# Pairing with a Strand and Capping a Greasy Helix: A Minibinder on FabG

The surface covered here had two characters. One part was a β-strand whose backbone could hydrogen-bond with a strand from a partner; the other was a largely nonpolar patch formed by helices and loops, with a few charged residues around it. The target was 3-oxoacyl-[acyl-carrier-protein] reductase FabG from a Bacillota bacterium, an enzyme of fatty acid synthesis. The binder was a minibinder of 68 residues.

Nothing here was measured at the bench: the structures and the binding outcomes were all computed.

Target sequence: MLPEHSGKIINISSIWGLVGSANEVHYSTSKAAIIGMTKALAKELGPSNIQVNAIAPGVIETDMMKDMDSETIEMLKYETPLMRIGKPIDIAKCALFLASDGGDFITGQVISSNGGFIIN

Starting binder sequence: SIIRIRVRFPNAKPGQIVTLIIRYKKGGIDRTVIITSPAELLPEVEIEVDADTEVIIEAPGAEITVEN

Co-folded model of the target and the binder:
């Protein structure tokens, strides 16, 4: 197939899809499935010049988590080598790179934007 | 031109998977970016597009803000 187009597929998974989380079996399973799908689609769609990658965010401050108590926030920061909770912009920058020409030779990969919270 | 695309899904439940599709032209080539994400983690997308070309954004149920 001659490429007249360029395609980028970016699937947001989770660190829990990489390593699992206790008491979150269904969540961890669904996020691991996204990783498996990413790898399979990358192989299938590569000949069509479509790159397929996943981002596995760590702990990210969202509107749902902004009321989290200060003790929990401090614990998460301490457990994160970069000493902070991630923000949506950290994920956006990763997605931007994968969507750009910089991502042209990256497919089937999982990029974990997690501040070092998980090292896999 | 640099275009920033912000998408919110005001009616999405926590953890609901949403899809953002962006079709545009850069360097004379048609390009498609597809992002699937929990609604609360959907990233803001910044792309470079050819001047005076159409950008198509598909995100059913979303509120879309585009800035040049």
């Amino acid at each position: 197939m001659l490429p007249e187009h360029s395609g980028k597929i970016i699937n947001i998974s989770s660190i829990w899809g990489l390593v699992g989380s206790a008491n979150e079996v269904h969540y961890s399973t669904s996020k691991a499935a996204i990783i498996g799908m990413t790898k399979a689609l990358a192989k299938e769609l590569g000949p069509s010049n479509i790159q397929v990658n996943a981002i596995a965010p760590g702990v990210i401050e969202t509107d749902m988590m902004k009321d989290m108590d200060s003790e929990t926030i401090e614990m998460l920061k301490y457990e994160t080598p970069l000493m902070r909770i991630g923000k949506p912009i950290d994920i956006a920058k990763c997605a931007l790179f994968l969507a750009s020409d910089g991502g042209d030779f990256i497919t089937g990969q999982v990029i974990s934007s997690n501040g070092g919270f998980i090292i896999n | 031109s640099i275009i920033r695309i912000r998408v919110r899904f005001p009616n999405a439940k926590p953890g609901q998977i949403v899809t953002l599709i962006i079709r545009y032209k850069k360097g004379g080539i048609d390009r498609t970016v597809i992002i699937t994400s929990p609604a609360e983690l959907l990233p803001e997308v910044e792309i470079e597009v050819d001047a005076d070309t159409e950008v198509i954004i598909e995100a059913p149920g979303a509120e879309i803000t585009v800035e040049n």

In the starting model, strand 3 of the binder ran along the target strand containing His5 to Ile12. Binder residues Asp30, Thr32, Ile34 and Thr36 made backbone hydrogen bonds there, while binder Lys26 and Arg31 formed salt bridges with target Asp101. Beyond the strand, binder Pro38 and Leu41 met target Ile12, Glu40 met Thr62 and Met64, and Pro43 and Glu46 lay against target helix residues Ala92, Ala95 and Leu96. Each variant below was built on the running best and compared with it.

## 1. I34E

This variant replaced Ile34, in strand 3 of the binder, with glutamate. Predicted affinity was essentially unchanged, and the starting design remained the running best. Ile34 had paired through its backbone with target Lys8 and Ile10 while its side chain lay against target Ile9. Glu34 kept the backbone bonds but lost the Ile9 contact. Nearby, binder Thr36 lost its hydrogen bond to target Asn11, and binder Ile35 gained contact with Ile10. The preserved backbone pairing may explain why a charged side chain was tolerated.

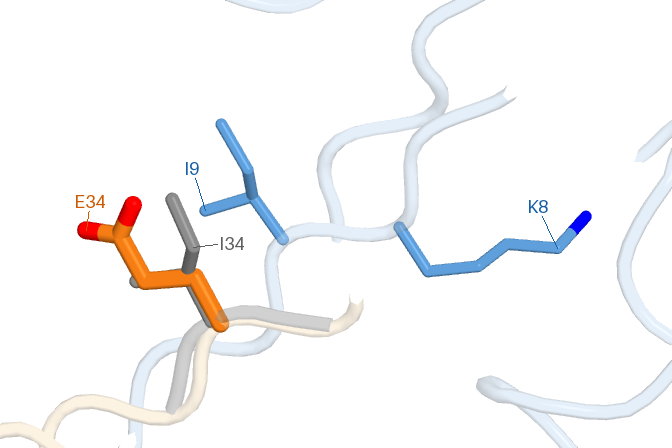
I34E with target residues Lys8 and Ile9; the old side chain is gray, the new one orange and the target blue. The close-ups each come from a single predicted structure, whose polar contacts are dashed; only those that persist from model to model count as bonds in the text.

## 2. P38I

Here Pro38, in the loop after strand 3 of the binder, became isoleucine. The result was a much poorer predicted binder, so the starting design stayed in place. Pro38 had rested against target Ile12; Ile38 had no lasting contact with the target. Binder Ile35 gained contact with Ile10, and binder Leu41 with Pro88, but these did not make up for the change. Both side chains are nonpolar, so polarity was not the issue; the lost contact with Ile12 was the likelier reason.

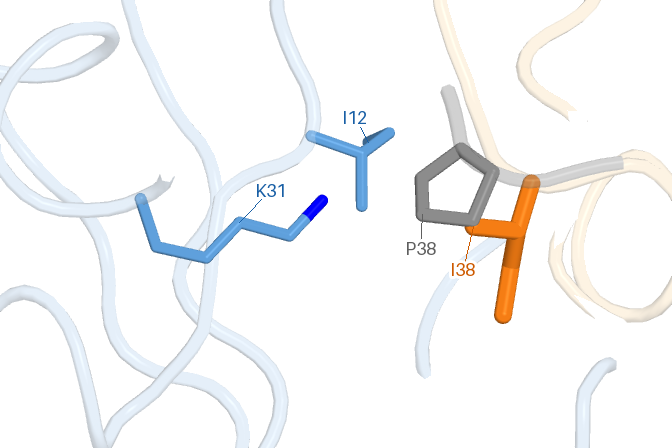
P38I in close-up, with target residues Ile12 and Lys31.

## 3. I34W, T36L and S37I

Three replacements in binder strand 3 came together: Ile34 to tryptophan, Thr36 to leucine and Ser37 to isoleucine. The modelled interaction became far weaker, and the starting design was kept. Previously, Ile34 and Thr36 had contributed backbone hydrogen bonds to the target strand, Thr36 had also bonded to Asn11, and Ser37 had touched Ile12. None of the three new residues could be placed reliably. Added bulk and lost polarity may have suited this stretch poorly, but the variant could not show which replacement mattered.

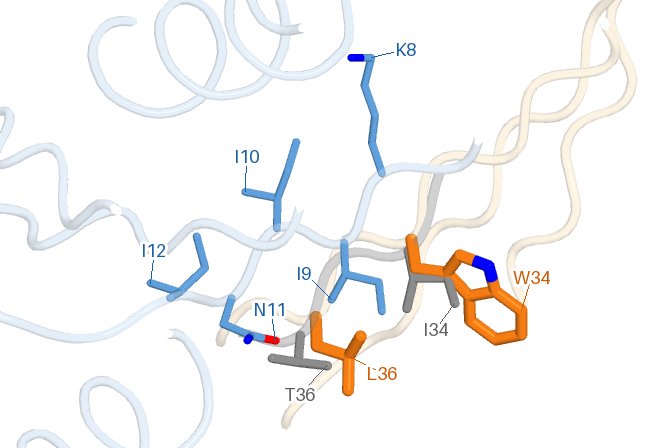
I34W and T36L beside target strand residues Lys8, Ile9, Ile10, Asn11 and Ile12.

## 4. E46A

In this variant, Glu46 in strand 4 of the binder was shortened to alanine. It was a poorer predicted binder, and the starting design was retained. Glu46 had lain against target Leu96, and Ala46 still did. The contacts therefore did not explain the drop. The replacement removed a negative charge and much of the side chain, but no charged partner on the target had been seen for Glu46.

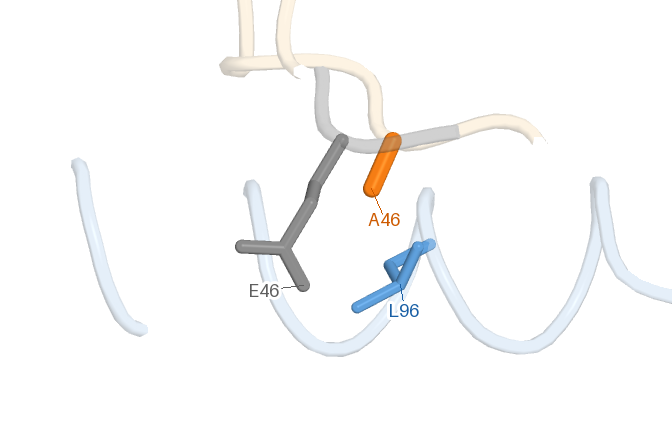
E46A next to target residue Leu96.

## 5. P38L and E40N

Two loop residues of the binder changed at once: Pro38 to leucine and Glu40 to asparagine. Together they were predicted to destabilize the complex strongly, leaving the starting design as the running best. Before the change, Pro38 had met target Ile12, and Glu40 had met target Thr62 and Met64. Neither replacement settled into a dependable position. As with P38I, a branched aliphatic side chain at 38 accompanied a large loss, but here the loss of charge at position 40 could have contributed just as well.

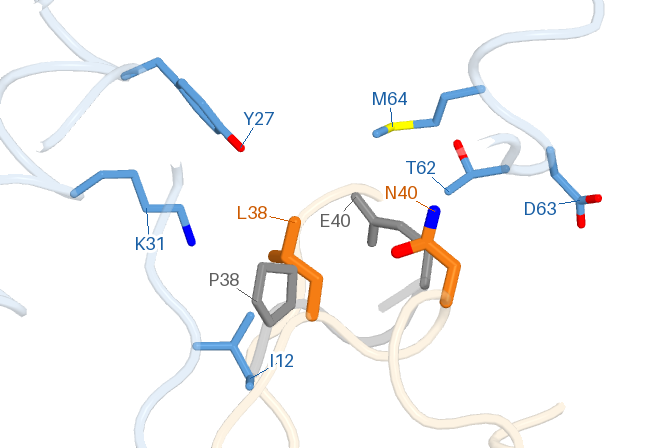
E40N and P38L among target residues Ile12, Tyr27, Lys31, Thr62, Asp63 and Met64.

## 6. T36N

This variant exchanged Thr36, in binder strand 3, for asparagine. Predicted affinity rose, and T36N was carried forward in the new running best. Asn36 preserved everything Thr36 had done: backbone hydrogen bonds with target Ile10 and Ile12, and a further hydrogen bond to Asn11. Elsewhere, binder Ile35 gained contact with Ile10, while binder Val33 lost contact with Lys8. A polar amide may have suited the polar Asn11 well, although the list of contacts at position 36 itself did not change.

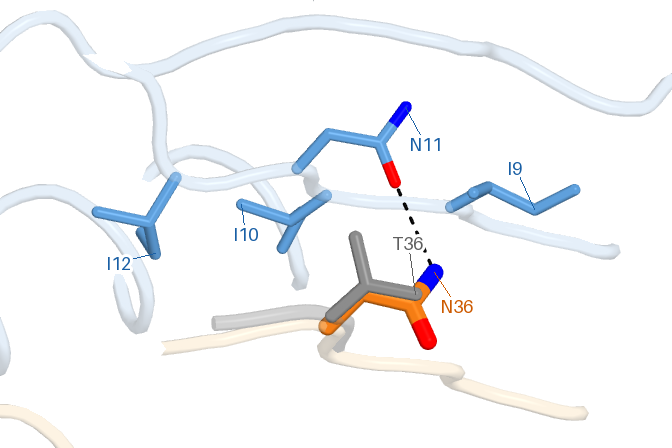
T36N facing target residues Ile9, Ile10, Asn11 and Ile12.

## 7. R31Y

On the T36N background, Arg31 in binder strand 3 was replaced by tyrosine. The modelled interaction weakened, so the running best did not change. Arg31 had formed a salt bridge with target Asp101. Tyr31 lay against target Ser6 instead, and binder Val33 regained contact with Lys8. Tyrosine brought an aromatic ring but no positive charge, and losing the partner for Asp101 was a plausible cause of the decline.

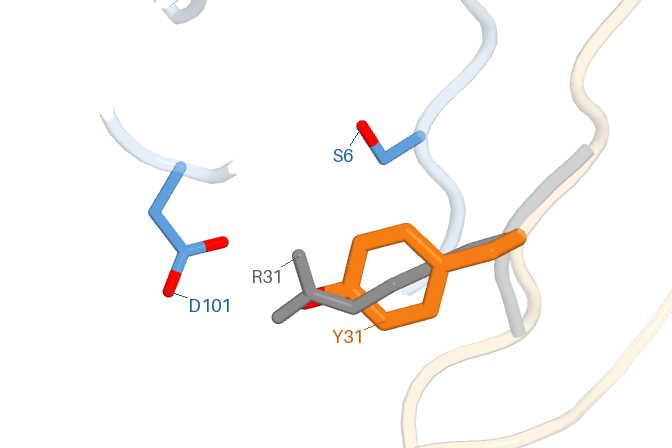
R31Y with target residues Ser6 and Asp101.

## 8. S37I

Ser37, near the end of binder strand 3, became isoleucine, this time as a single replacement. It was predicted to destabilize the complex, and the T36N design remained the running best. Both Ser37 and Ile37 touched target Ile12, so the direct contact survived. Around it, binder Ile35 lost Ile10 and binder Leu41 lost Ile60, while binder Val45 gained Leu96. The larger side chain may have disturbed its neighbors, a cost that one extra nonpolar contact did not offset.

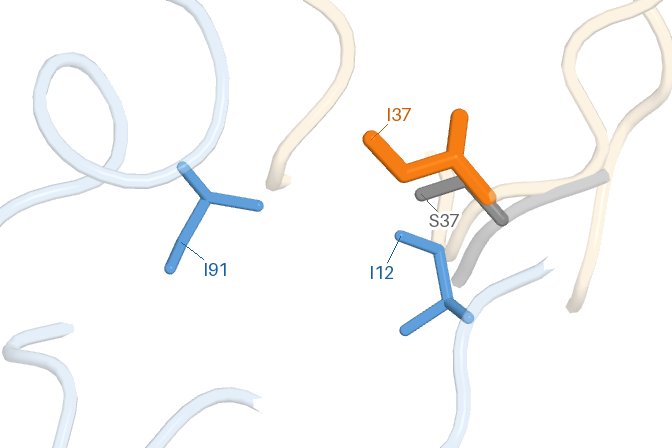
S37I, drawn with target residues Ile12 and Ile91.

## 9. P38F and V49P

This variant combined two loop replacements in the binder: Pro38 to phenylalanine and Val49 to proline. The pair made a better predicted binder, and both were carried forward alongside T36N. Phe38 held the contact with target Ile12 that Pro38 had made. Position 49 had no lasting target contact before or after. Binder Val33 exchanged Ala99 for Lys8, Leu41 gained Ile91 and Pro43 gained Leu96, while Ile35 lost Ile10 and Ser37 lost Ile12. A large aromatic side chain may have suited the nonpolar Ile12, but the gain could not be divided between the two replacements.

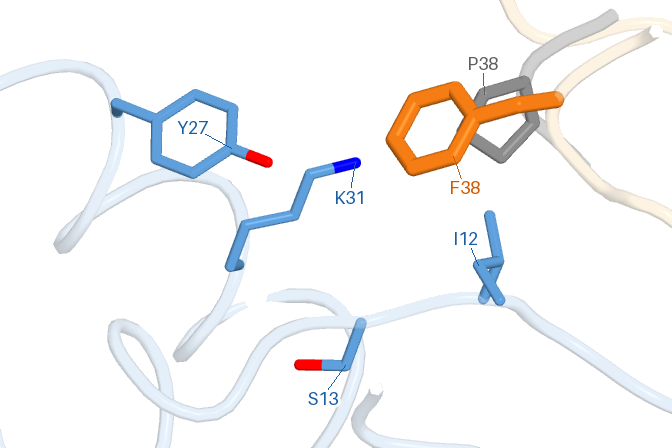
P38F near target residues Ile12, Ser13, Tyr27 and Lys31.

## 10. R31K

Against this new running best, Arg31 in binder strand 3 was changed to lysine. Predicted affinity held level, and the running best kept its arginine. Lys31 formed the same salt bridge with target Asp101 that Arg31 had made. Since the charge was conserved and the result hardly moved, while the uncharged tyrosine had fared worse, positive charge seemed to be the important feature here.

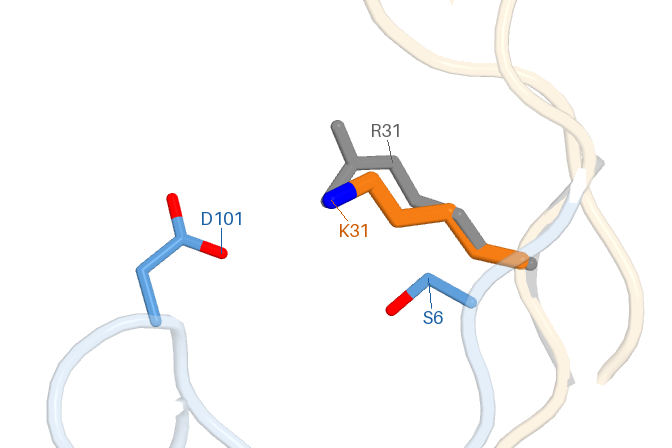
R31K and target residues Ser6 and Asp101.

## 11. V33W and I34W

Neighboring residues in binder strand 3, Val33 and Ile34, both became tryptophan. The variant was a much poorer predicted binder and was not carried forward. Val33 had touched target Lys8; Ile34 had paired with the backbone of Lys8 and Ile10 and covered Ile9. Neither tryptophan could be positioned with confidence. Two very large side chains may have been too much for this closely paired stretch, though their separate effects remained unknown.

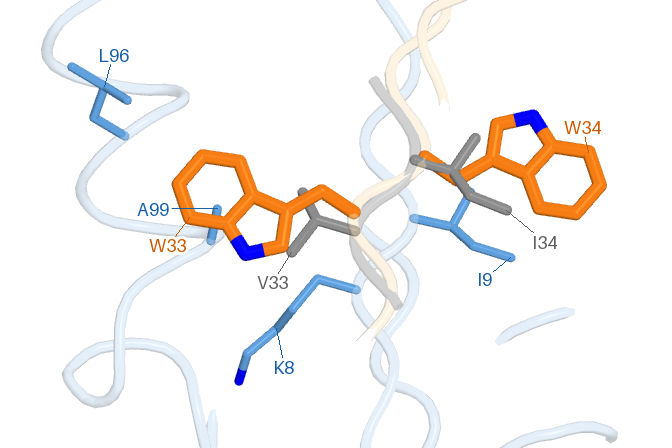
I34W and V33W with target residues Lys8, Ile9, Leu96 and Ala99.

## 12. I29V, I34T and N36T

Three replacements were made in binder strand 3: Ile29 to valine, Ile34 to threonine, and Asn36 back to the threonine of the starting design. Predicted affinity fell sharply, and the running best stood. Ile29 had lain against target His5, Ile34 had covered Ile9 and paired with Lys8 and Ile10, and Asn36 had bonded to Ile10, Asn11 and Ile12. The model offered no trustworthy placement for any of the new residues. Less nonpolar surface at 29 and 34 may have contributed, but the three effects could not be separated.

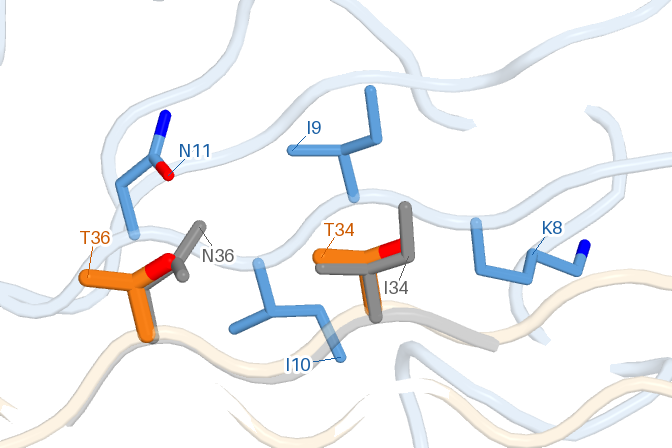
N36T and I34T along target residues Lys8, Ile9, Ile10 and Asn11.

## 13. D30A, L41S and L42I

This variant changed Asp30 in binder strand 3 to alanine, and two loop residues, Leu41 to serine and Leu42 to isoleucine. The modelled interaction was far weaker, so none of the three was kept. Ala30 retained the backbone hydrogen bonds with target Glu4 and Ser6 but lost the side-chain contact with His5. Ser41 kept Ile91 but lost Pro88, and Ile42 lost a faint contact with Ala92. Binder Glu40 also let go of Thr62. Trading leucine for small, polar serine beside nonpolar residues was one likely contributor, not an isolated cause.

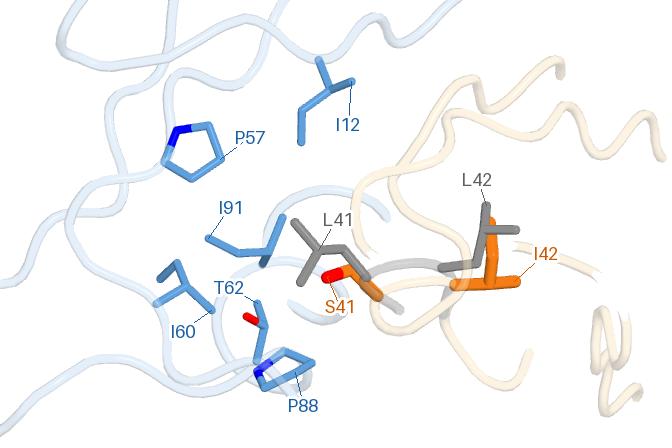
L41S and L42I near target residues Ile12, Pro57, Ile60, Thr62, Pro88 and Ile91.

## 14. E44M

Glu44, in the loop before binder strand 4, was replaced by methionine. This was predicted to destabilize the complex strongly, and the running best was left as it was. Glu44 had only grazed target Leu96, and Met44 only grazed Ala92. The larger change was next door: binder Pro43 lost Ala92, Ala95 and Leu96. New contacts formed between binder Ile29 and Glu4, Ile35 and Ile10, and Ser37 and Ile12. The loss of the Pro43 contacts was the likeliest explanation, since position 44 itself did little on either side of the change.

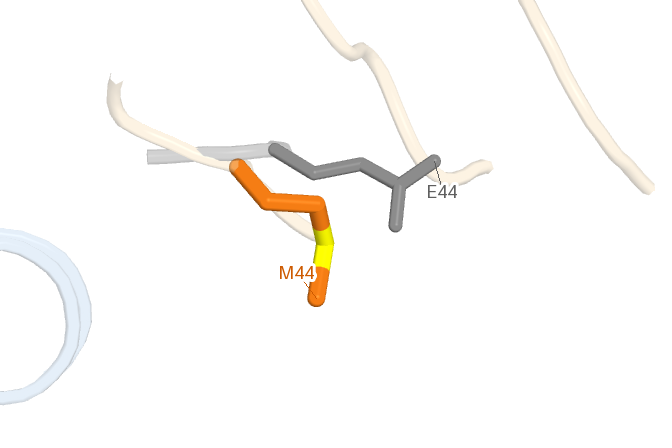
E44M in close-up, where no target residue lies near enough to be drawn.

## 15. P43S

Pro43, in the same binder loop, became serine. The variant was a much poorer predicted binder, and proline was retained. Pro43 had covered target Ala92, Ala95 and Leu96; Ser43 made only a faint contact with Pro88. Other contacts shifted too: binder Phe38 lost Ile12, Leu41 lost Ile91, and Arg31 moved close to the like-charged Lys8 while hydrogen-bonding to Ser6. A small polar side chain was probably a weak substitute on this nonpolar helix surface.

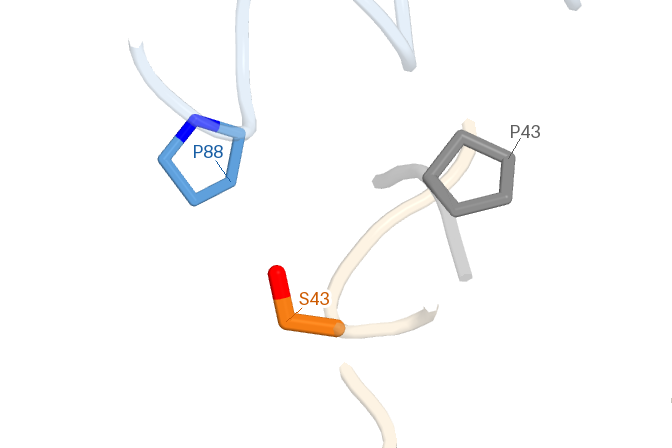
P43S with target residue Pro88, the old binder laid onto the new pose.

## 16. I21V, K25R and A62G

Three replacements were made away from the main contacts: Ile21 to valine and Lys25 to arginine in binder strand 2, and Ala62 to glycine in a loop. Together they gave a better predicted binder and were all carried forward. None of the three positions had a lasting target contact before or after, and no other contact was seen to change. The interface therefore gave no reason for the gain, nor any way to assign it to one replacement.

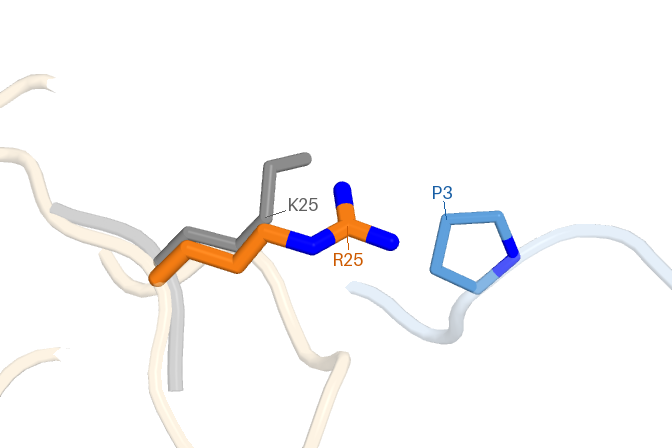
K25R beside target residue Pro3.

## 17. R25Y and I35L

On the updated running best, Arg25 in binder strand 2 became tyrosine and Ile35 in strand 3 became leucine. The predicted strength of binding stayed about where it was, and the variant was not adopted. Tyr25 just reached target Pro3, and Leu35 rested on Ile10, which Ile35 had only brushed. Binder Val33 gained Ala99, while Ser37 and Leu41 both gained Ile12. These added contacts brought no clear predicted benefit, and the contacts did not show why.

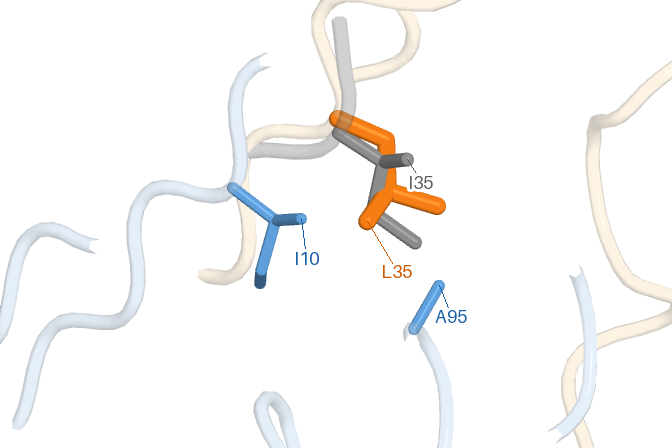
I35L with target residues Ile10 and Ala95.

## The overall best design

The final design was the one reached with I21V, K25R, A62G, T36N, P38F and V49P. It was a far better predicted binder than the starting design.

Final binder sequence: SIIRIRVRFPNAKPGQIVTLVIRYRKGGIDRTVIINSFAELLPEVEIEPDADTEVIIEAPGGEITVEN

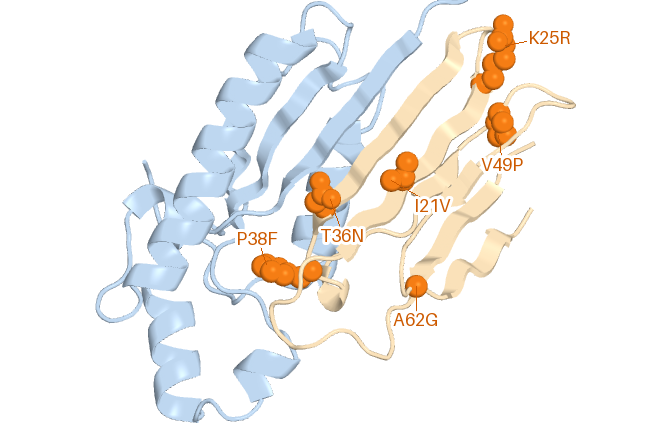
The whole final complex, with the target pale blue, the binder pale orange and the side chains that differ from the start shown as orange spheres.

## What this target wants from a binder

The predictions favored a strand that paired with the target's His5 to Ile12 stretch through its backbone. At binder position 36, polar asparagine was favored over threonine opposite Asn11. Position 31 called for a positive charge to meet Asp101: arginine and lysine were nearly equivalent, and tyrosine was poorer. Position 34 tolerated glutamate, but tryptophan there appeared only in combinations that did badly, as did threonine. At position 37, small serine was favored over isoleucine.

Beyond the strand, the nonpolar surface favored nonpolar partners of suitable shape. Proline at 43 covered Ala92, Ala95 and Leu96, and serine was a poor stand-in. Position 38 seemed to need contact with Ile12. Phenylalanine kept it in a better variant, though V49P came with it; isoleucine lost it and did much worse. Leucine at 41 met Pro88 and Ile91, but its replacement was tested only alongside others.

Glutamates at 44 and 46 were also favored over the nonpolar residues tried there, for reasons the contacts only partly suggested. The predictions thus advised against bulky replacements in the paired strand, polar ones against the helix, and judging a change by its number of contacts alone.